# Reading a Minibinder Interface: Chorismate Pyruvate-Lyase

The target is probable chorismate pyruvate-lyase from Paraburkholderia hospita, and the binder is a 65-residue minibinder.

Target sequence: MEFRVSFYSSASAPRWQQTLPRTVPRLLARWLGRPGSLTAWLQTLGVVEVRVIKEGLAITRGGFPSSGAHVFSGAVWARETVLSVDGVPVVAARSTANSVDARAAWRRLKDLGSKPLATILYSDPTVSRSAFSYMPLGRPPFLSESDRELKSSIRAWARSSVFYRKGSPLMVSEVFSPDLLSFLKTKDS

Starting design, the first current lead: MSLYEEIKEAINILLNSAGDDEDLSKDELKDAVFFSFADDSVDKDEIDRLFERAYREVMRERRRR

Modelled complex:
Amino acid sequence: MEFRVSFYSSASAPRWQQTLPRTVPRLLARWLGRPGSLTAWLQTLGVVEVRVIKEGLAITRGGFPSSGAHVFSGAVWARETVLSVDGVPVVAARSTANSVDARAAWRRLKDLGSKPLATILYSDPTVSRSAFSYMPLGRPPFLSESDRELKSSIRAWARSSVFYRKGSPLMVSEVFSPDLLSFLKTKDS
Amino acid sequence: MSLYEEIKEAINILLNSAGDDEDLSKDELKDAVFFSFADDSVDKDEIDRLFERAYREVMRERRRR
């Protein structure tokens, strides 16, 4: 399954917004705005697996929400993952920390492996989280090649927030696949 | 700015961001450049060629200091 996600837009000025987009389906709206561990919420639906697509040093290339635009510059540590429920990919995620912070306050990010990010976020009571920003996407993360056959009405929705540990930011962006919505409709019955 | 100049700048940023006790290997720098610049619009062979050229130039410049 090919993973194709832009966590940051550069071309046609998609805009991060602080309110849920009106286009979000009702079943999914509870998920996009829900605080706390996404992994724990997904676990209520089935067996959750985390797969690391790539991680390592990178250079920021812009496209952050305004809350993160000034805190992430230059060299970063980035980790991109796919979260699946019962073998179905439903969320693509990216975490980003400045490289200096990845050697300090966020050093556990480098050692996380395939463990959920929640492992290092919610076990430390000093970690705080910003409000969410949201962005609708014209392409889903897991249907890129078949998307042309399914019509352009299929959409994905991103959310982003910044966690702080001892003042050091870690941005987490999550793209929700339409397959999660289909999964939720099945479980709702 | 050309892709070459962006890659060269990236190598310098990465090297400058390393801690005092951290030496980034050539392979680590190359992986970071690929992670940052490889996408559907850029040929991987072109990135590889530009990285090799930029890396040599950066290292030469740093040895003269």
């Amino acid at each position: 399954m090919e993973f194709r996600v832009s966590f940051y837009s550069s071309a046609s000025a998609p805009r991060w917004q602080q309110t849920l987009p009106r286009t979000v389906p009702r079943l999914l709206a509870r998920w996009l705005g829900r605080p706390g561990s996404l992994t724990a919420w997904l676990q209520t639906l089935g067996v959750v697996e985390v797969r690391v697509i790539k991680e390592g040093l990178a250079i920021t290339r812009g496209g952050f929400p305004s809350s993160g635009a000034h805190v992430f510059s230059g060299a970063v540590w980035a980790r991109e993952t796919v979260l699946s429920v019962d073998g179905v990919p439903v969320v693509a995620a990216r975490s980003t920390a400045n490289s200096v912070d990845a050697r300090a306050a966020w050093r556990r990010l480098k050692d996380l492996g395939s463990k959920p990010l929640a492992t290092i976020l919610y076990s430390d009571p000093t970690v705080s989280r910003s409000a969410f920003s949201y962005m609708p996407l014209g392409r889903p993360p897991f249907l890129s090649e078949s998307d042309r056959e399914l019509k352009s009405s299929i959409r994905a929705w991103a959310r982003s927030s910044v966690f702080y540990r001892k003042g050091s930011p870690l941005m987490v962006s999550e793209v929700f696949s339409p397959d999660l919505l289909s999964f939720l409709k099945t479980k709702d019955s | 700015m050309s892709l070459y100049e962006e890659i060269k700048e990236a190598i310098n940023i990465l090297l400058n961001s390393a801690g005092d006790d951290e030496d980034l290997s050539k392979d680590e720098l190359k992986d970071a450049v690929f992670f940052s610049f490889a996408d559907d619009s850029v040929d991987k062979d072109e990135i590889d060629r530009l990285f090799e050229r930029a890396y040599r130039e950066v290292m030469r410049e740093r040895r003269r200091r």

Every structure and every binding outcome here is computed rather than measured, so experiments might show something different.

## Design 1: L14V, A32I and D40W

In the starting design, Leu14 on the binder's helix 1 packs against the target's Ile59, and Ala32 on helix 2 packs against the target's Leu57. Asp40, in the loop after helix 2, just grazes the target's Arg4. Does the binder attach to the target better than before once L14V, A32I and D40W are made together?

Prediction: No, it attaches far less well, and the starting design remains the current lead. The model no longer settles on a trustworthy placement, so no new contacts can be read. A likely factor is size, since the set trims one buried side chain and enlarges two others, but the three substitutions cannot be separated.

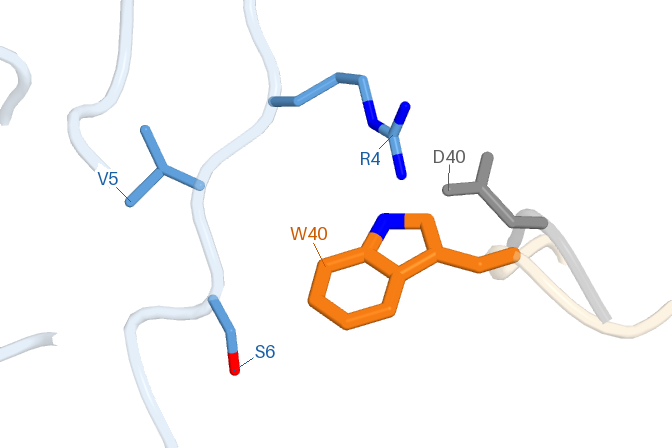
Close-up of D40W laid onto the earlier design's pose, with the old side chain in gray, the new one in orange and the target's Arg4, Val5 and Ser6 in blue. Each close-up shows one of several predicted models, with close polar atoms joined by dashes; the discussion ignores those that don't recur across predictions.

## Design 2: S36I

Ser36 sits on the binder's helix 2, where its side chain hydrogen-bonds to the backbone of the target's Ile59. Label the S36I variant as gain, loss or neutral with respect to binding.

Prediction: Loss, and a large one; the current lead stays. Again the model finds no dependable placement. Isoleucine's side chain is bulkier and cannot hydrogen-bond, which probably costs the design its link to Ile59. Because this substitution is made alone, the loss belongs to it.

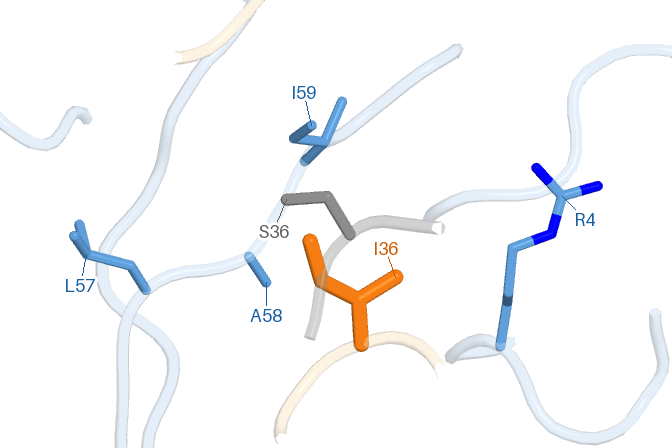
Close-up of S36I, with the target's Arg4, Leu57, Ala58 and Ile59.

## Design 3: L24I, F35L and D39Q

Leu24, in the loop before helix 2, packs on the target's Leu57. Phe35 on helix 2 covers a broad patch of the target: Lys54, Glu55, Gly56, Ala58, Ala78 and Glu80. Asp39, in the loop after helix 2, has no lasting contact. Does this trio of substitutions reduce the binder's affinity for the target?

Prediction: Yes, it reduces it, and the current lead is unchanged. Leu35 keeps only Lys54, Gly56 and Ala58, Ile24 merely brushes Leu57, and Gln39 still finds no partner. The smaller side chain at position 35 probably covers less surface, though the weaker contact at 24 may matter too.

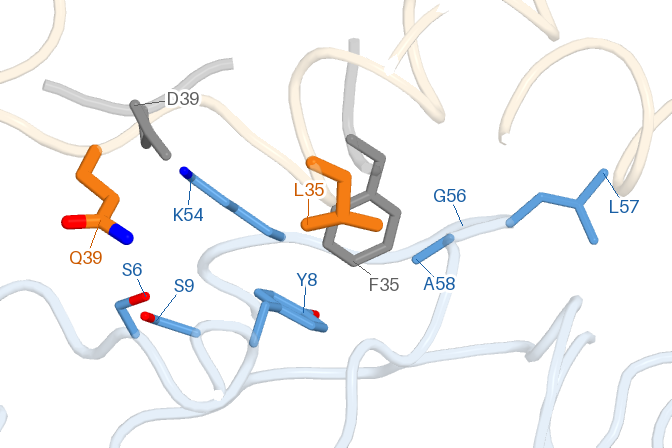
Close-up of F35L and D39Q, with the target's Ser6, Tyr8, Ser9, Lys54, Gly56, Leu57 and Ala58.

## Design 4: E6D

Glu6 on the binder's helix 1 forms a salt bridge with the target's Arg61. Aspartate carries the same charge on a shorter side chain. What happens to binding if we go with E6D?

Prediction: Nothing much; it is roughly unchanged, and the current lead stays. The pose shifts, and Asp6 now packs on and forms a salt bridge with the target's Arg4 instead. The likely reason is that one acid-arginine pairing replaces another.

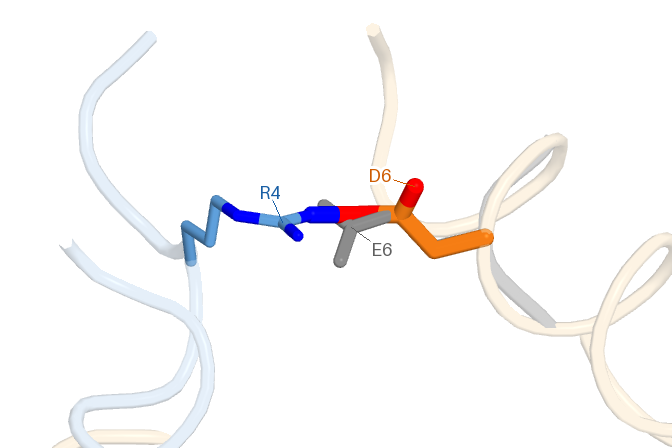
Close-up of E6D, with the old binder laid onto the new pose and the target's Arg4 shown.

## Design 5: F34H, D39Y and F51V

None of the three original residues has a steady contact with the target: Phe34 lies on helix 2, Asp39 in the loop after it, and Phe51 on helix 3. Does binding to the target get worse or better with F34H, D39Y and F51V together?

Prediction: Better, most likely. All three substitutions are carried forward in a new current lead. Tyr39 now packs on the target's Pro141, while His34 and Val51 still touch nothing steadily. An aromatic ring resting on proline is a plausible source of the gain, but the other two could act through the binder's own fold, so the credit stays shared.

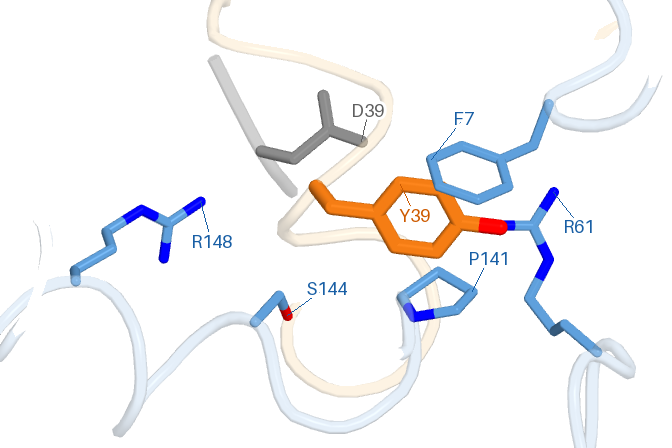
Close-up of D39Y, with the old binder laid onto the new pose and the target's Phe7, Arg61, Pro141, Ser144 and Arg148.

## Design 6: F37K

In the current lead, Phe37 on helix 2 packs on the target's Arg61. The substitution puts a positive charge in place of the aromatic ring. Say whether F37K raises binding.

Prediction: It doesn't; it lowers it, and the current lead stays. The pose shifts, and Lys37 packs on the target's Tyr8 but lies close to Arg4, which carries the same charge. Ser36 gains packing on Ile59, while Tyr39 loses Pro141 and Asp40 loses its salt bridge with Arg61. Repulsion between like charges probably contributes.

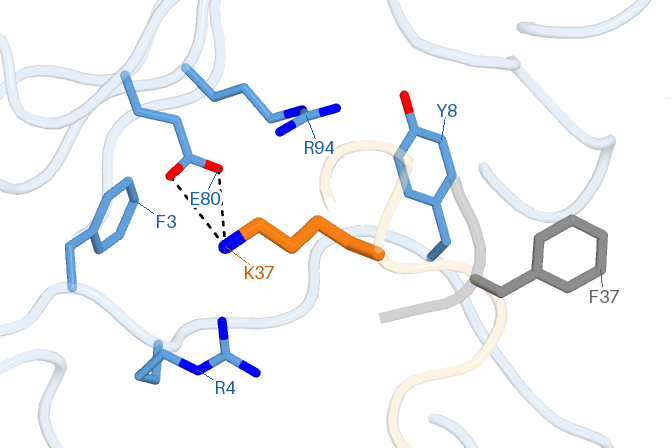
Close-up of F37K, with the old binder laid onto the new pose and the target's Phe3, Arg4, Tyr8, Glu80 and Arg94.

## Design 7: V42I

Val42 sits in the loop between helices 2 and 3 and has no steady contact with the target. Isoleucine is slightly larger and just as greasy. After V42I, does the binder attach to the target better than before?

Prediction: Yes, it attaches better, and V42I is carried forward in a new current lead. Ile42 only grazes the target's Arg4. The added bulk may help a little there, but so slight a touch does not fully explain the gain.

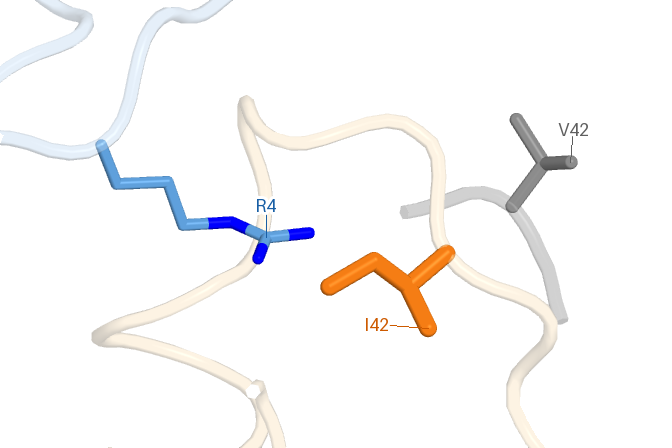
Close-up of V42I, with the old binder laid onto the new pose and the target's Arg4.

## Design 8: L3N, F37M and A38L

Leu3 on helix 1 has no steady contact. Phe37 packs on the target's Arg61, and Ala38, at the start of the loop after helix 2, lightly touches Lys54. Label the variant with L3N, F37M and A38L as gain, loss or neutral with respect to binding.

Prediction: Loss, so the current lead stays. The pose shifts: Met37 only skims Val5 and Ser6, Leu38 packs on Tyr8, and Asn3 touches nothing. Ser36 gains packing on Ile59, but Ala10 loses its packing there and Asp40 loses its salt bridge with Arg61. Losing the aromatic ring at 37 may hurt, though the three substitutions are not separated.

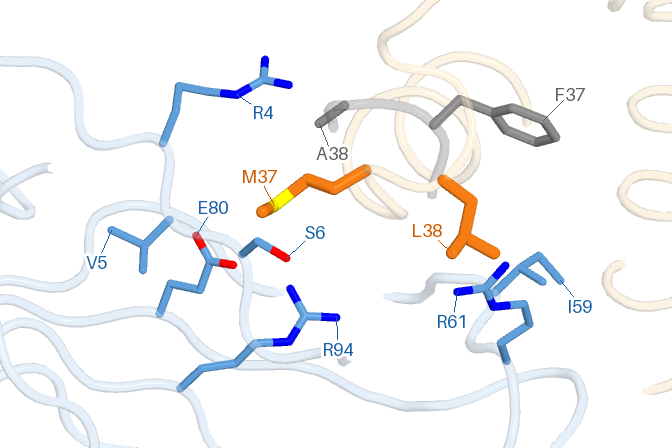
Close-up of F37M and A38L, with the old binder laid onto the new pose and the target's Arg4, Val5, Ser6, Ile59, Arg61, Glu80 and Arg94.

## Design 9: S2T, E9R and K44P

Ser2 lies near the start of the binder, Glu9 on helix 1 and Lys44 on helix 3. None holds a steady contact with the target. Do these three substitutions reduce the binder's affinity for it?

Prediction: No, they leave it about as it is, and the current lead is kept. Thr2, Arg9 and Pro44 make no steady contact either. With nothing gained or lost at the interface, little change is what one would expect.

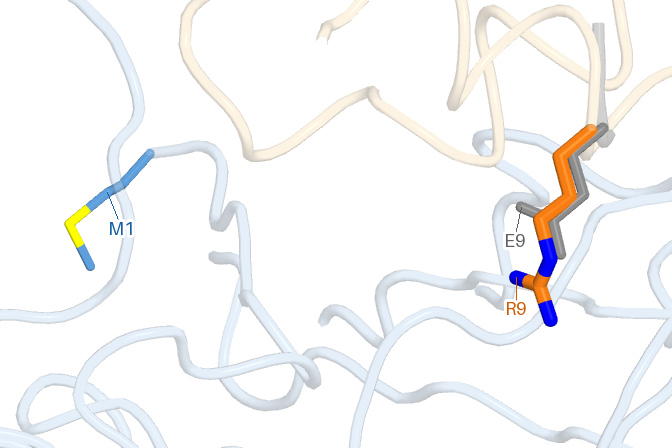
Close-up of E9R, with the target's Met1.

## Design 10: E9A, A18V and E22R

Glu9 on helix 1 and Glu22 in the loop between helices 1 and 2 have no steady contact in the current lead. Ala18, at the start of that loop, faintly touches the target's Arg103. What happens to binding if we go with E9A, A18V and E22R?

Prediction: Nothing really; it is roughly unchanged, and the current lead stays. Val18 still makes only a faint touch on Arg103, and Ala9 and Arg22 remain without steady partners. The contacts are essentially the same, which fits the flat result.

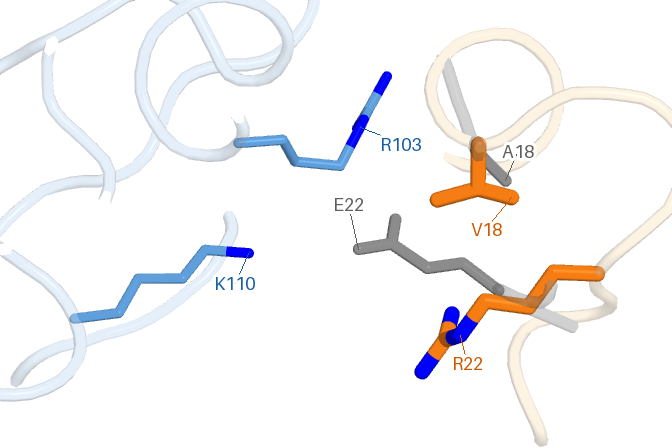
Close-up of A18V and E22R, with the target's Arg103 and Lys110.

## Design 11: L24E, F35Y and D40N

Leu24 packs on the target's Leu57, and Phe35 covers its patch from Lys54 to Glu80. Asp40 now forms salt bridges with both Arg4 and Arg61. Does binding get worse or better with L24E, F35Y and D40N?

Prediction: Worse, most likely, and by a wide margin; the current lead stays. Tyr35 keeps its patch, adds Phe7 and hydrogen-bonds to Glu80. Yet Glu24 hardly meets Leu57, and Asn40 has no steady contact. As the pose shifts, Ser36 gains a backbone-to-backbone hydrogen bond with Phe7, while Glu6 and Phe37 both lose Arg61. Charge is a likely theme, placed beside greasy Leu57 and removed beside the arginines, but no single substitution can be blamed.

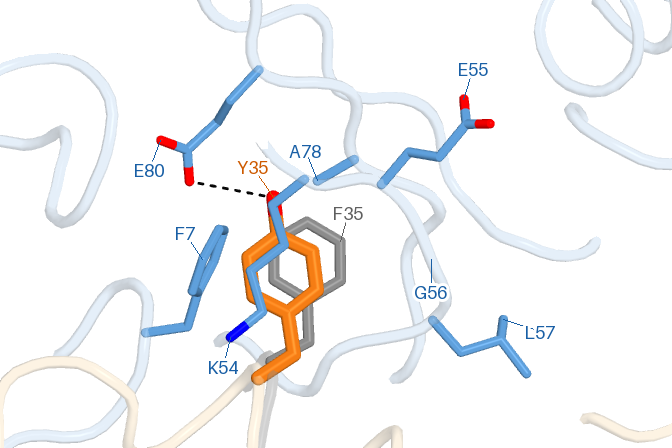
Close-up of F35Y, with the target's Phe7, Lys54, Glu55, Gly56, Leu57, Ala78 and Glu80.

## Design 12: E6V, L14E and A32V

Glu6 holds its salt bridge with the target's Arg61. Leu14 packs on Ala58 and Ile59, and Ala32 on Leu57. Say whether E6V, L14E and A32V together raise binding.

Prediction: They don't; they lower it severely, and the current lead stays. No reliable placement emerges, so the new contacts are unknown. Putting a charged glutamate where leucine met greasy residues is a probable cause, but the other two substitutions may share it.

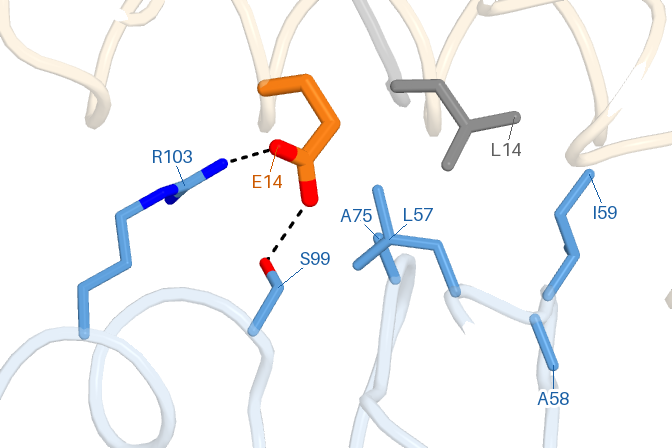
Close-up of L14E, with the target's Leu57, Ala58, Ile59, Ala75, Ser99 and Arg103.

## Design 13: E6Q, S41P and E57R

Glu6 is again the residue bridged to the target's Arg61. Ser41, in the loop after helix 2, and Glu57, on helix 3, have no steady contact. With E6Q, S41P and E57R in place, does the binder attach better than before?

Prediction: No, about as before, and the current lead stays. Gln6 only brushes Arg61, and Pro41 and Arg57 touch nothing steadily. Glutamine has no charge to pair with arginine, so the salt bridge at position 6 appears to add little.

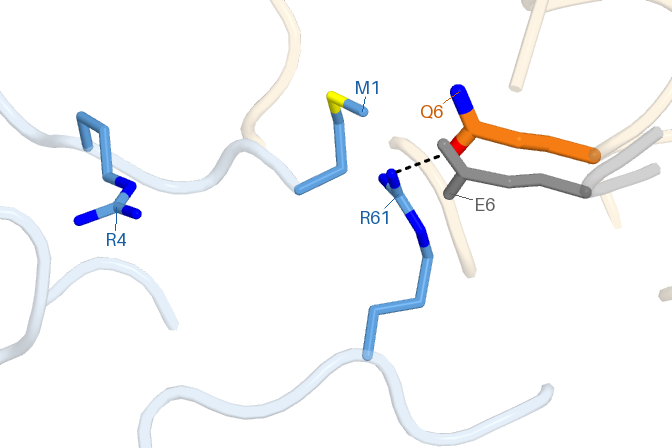
Close-up of E6Q, with the target's Met1, Arg4 and Arg61.

## Design 14: E22I, F35Y and S41L

Glu22 and Ser41, both in loops, have no steady contact, while Phe35 packs across its usual patch. Label the variant with E22I, F35Y and S41L as gain, loss or neutral with respect to binding.

Prediction: Loss, and a large one; the current lead stays. Locally the contacts look richer: Ile22 packs on Arg103, Leu41 on Glu2, and Tyr35 keeps its patch and hydrogen-bonds to Glu80. The pose shifts, however, and although Leu14 gains Leu57, Phe37 and Asp40 both lose Arg61. Those losses may matter, but the contacts do not clearly explain so large a drop.

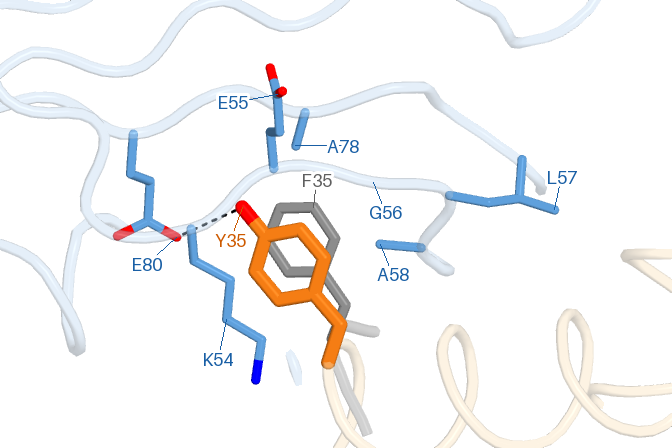
Close-up of F35Y, with the target's Lys54, Glu55, Gly56, Leu57, Ala58, Ala78 and Glu80.

## Design 15: S2T

Ser2, near the binder's first residue, has no steady contact with the target. Threonine is similar but slightly larger. Does S2T reduce the binder's affinity for the target?

Prediction: No, it leaves it as is, and the current lead stays. Thr2 has no steady contact either, so a small change away from the interface probably has little to act on.

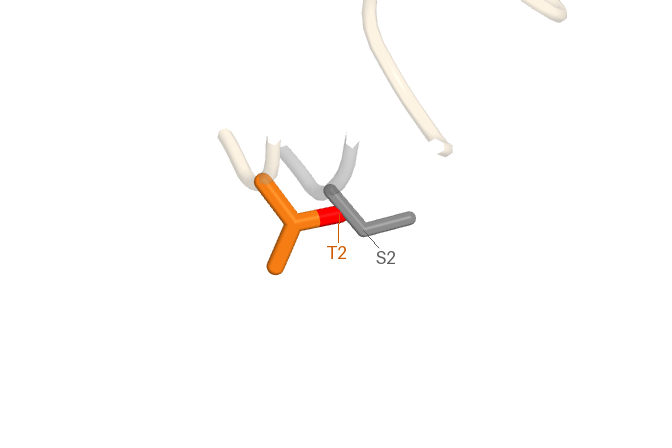
Close-up of S2T, where no target residue is close enough to be drawn.

## Design 16: R64Q

Arg64 lies near the far end of helix 3, without a steady contact. The substitution removes its positive charge. What happens to binding if we go with R64Q?

Prediction: Nothing really; it is roughly unchanged, and the current lead stays. Gln64 also lacks a steady partner, so the lost charge probably has no nearby target residue to affect.

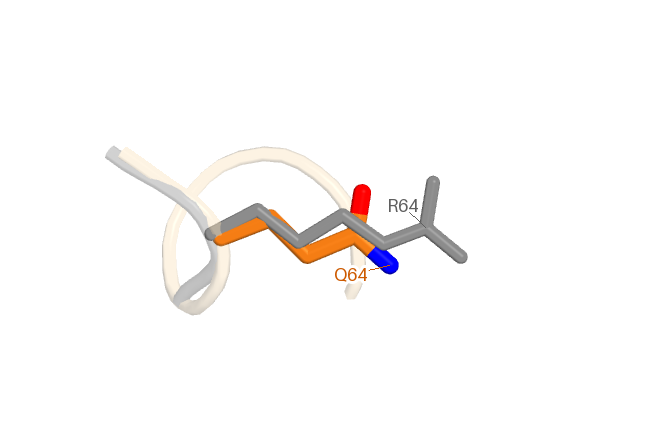
Close-up of R64Q, with the old binder laid onto the new pose and no target residue close enough to be drawn.

## Design 17: I42Q

Ile42, in the loop between helices 2 and 3, lightly touches the target's Arg4. Glutamine is polar where isoleucine is greasy. Does binding get worse or better with I42Q?

Prediction: Worse, most likely, and the current lead stays. Gln42 has no steady contact. The position seems to prefer a greasy side chain, though losing so light a touch explains only part of the result.

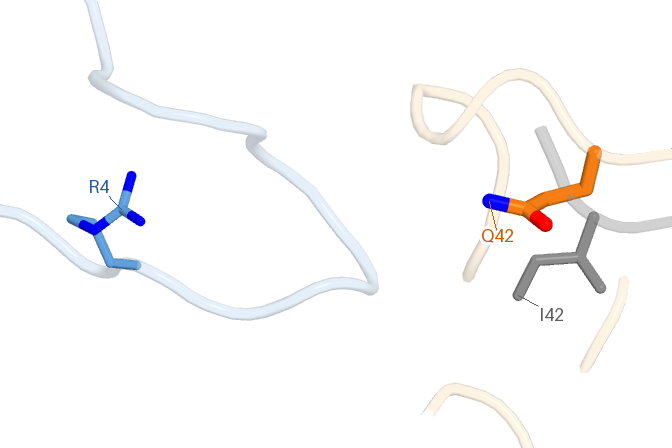
Close-up of I42Q, with the target's Arg4.

## Design 18: E6Q, E9N and G19I

Glu6 forms its salt bridge with the target's Arg61, Glu9 has no steady contact, and Gly19, in the loop after helix 1, slightly touches Arg103. Say whether E6Q, E9N and G19I raise binding.

Prediction: They don't; binding is flat, and the current lead stays. Gln6 hydrogen-bonds to Arg61, Ile19 packs on Arg103, and Asn9 touches nothing steadily. A polar link may stand in for the charged one at position 6, while the extra packing at 19 brings no visible benefit.

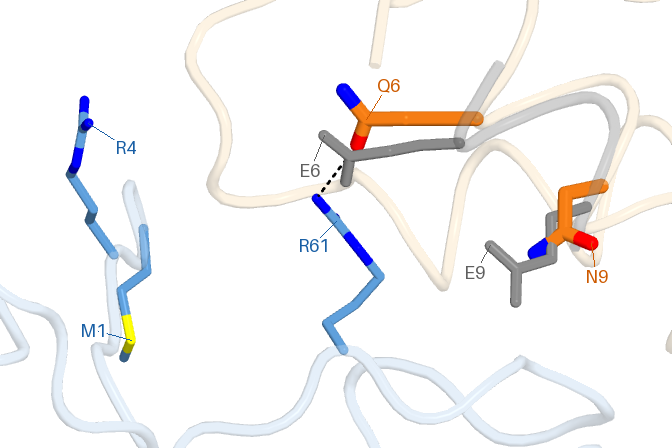
Close-up of E6Q and E9N, with the target's Met1, Arg4 and Arg61.

## The overall best

The best design is the lead set by Design 7: the starting sequence plus F34H, D39Y, F51V and V42I. In its final model, Tyr39 packs on the target's Gly63, Glu80, Phe142 and Leu143 and hydrogen-bonds to Glu80.

Final sequence: MSLYEEIKEAINILLNSAGDDEDLSKDELKDAVHFSFAYDSIDKDEIDRLVERAYREVMRERRRR

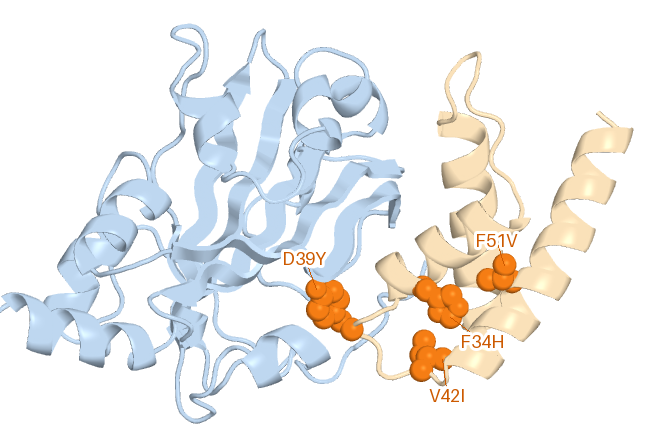
The whole final complex, with the target in pale blue, the binder in pale orange and the side chains that differ from the start as orange spheres.

## What this target wants from a binder

The predictions favor a greasy face on the binder's first two helices. Ala10, Ile13 and Leu14 meet the target around Ile59, while Leu24 and Ala32 meet Leu57. Changes at 14, 24 and 32 appear only in losing sets, so keeping these residues is prudent rather than proven. Ala10 and Ile13 are never varied.

Position 36 wants a small side chain that can hydrogen-bond to the backbone of Ile59; S36I, made alone, is severely damaging. Phenylalanine looks safest at 35, since leucine and tyrosine occur only in losing sets, even though tyrosine gains a hydrogen bond. At 37, an aromatic ring against Arg61 is favored: lysine alone weakens predicted binding, and methionine appears in a losing set.

In the loop after helix 2, tyrosine at 39 is a promising partner for the target's Pro141 or Phe142 region, though its gain arrived with two other substitutions. An acid at 40 suits Arg4 and Arg61, and both replacements tried there sit in badly losing sets. At 42, single substitutions support a greasy side chain, with isoleucine ahead of valine and glutamine worse than isoleucine.

Position 6 is more forgiving: aspartate and glutamine both hold predicted binding level, so its salt bridge seems replaceable. Positions 2, 9 and 64 tolerate every change tried, and offer little leverage. What to avoid is charge against Leu57 or Ile59, positive charge near Arg4, and the assumption that more contacts mean stronger binding, because Design 14 gains several and is still predicted to be far worse.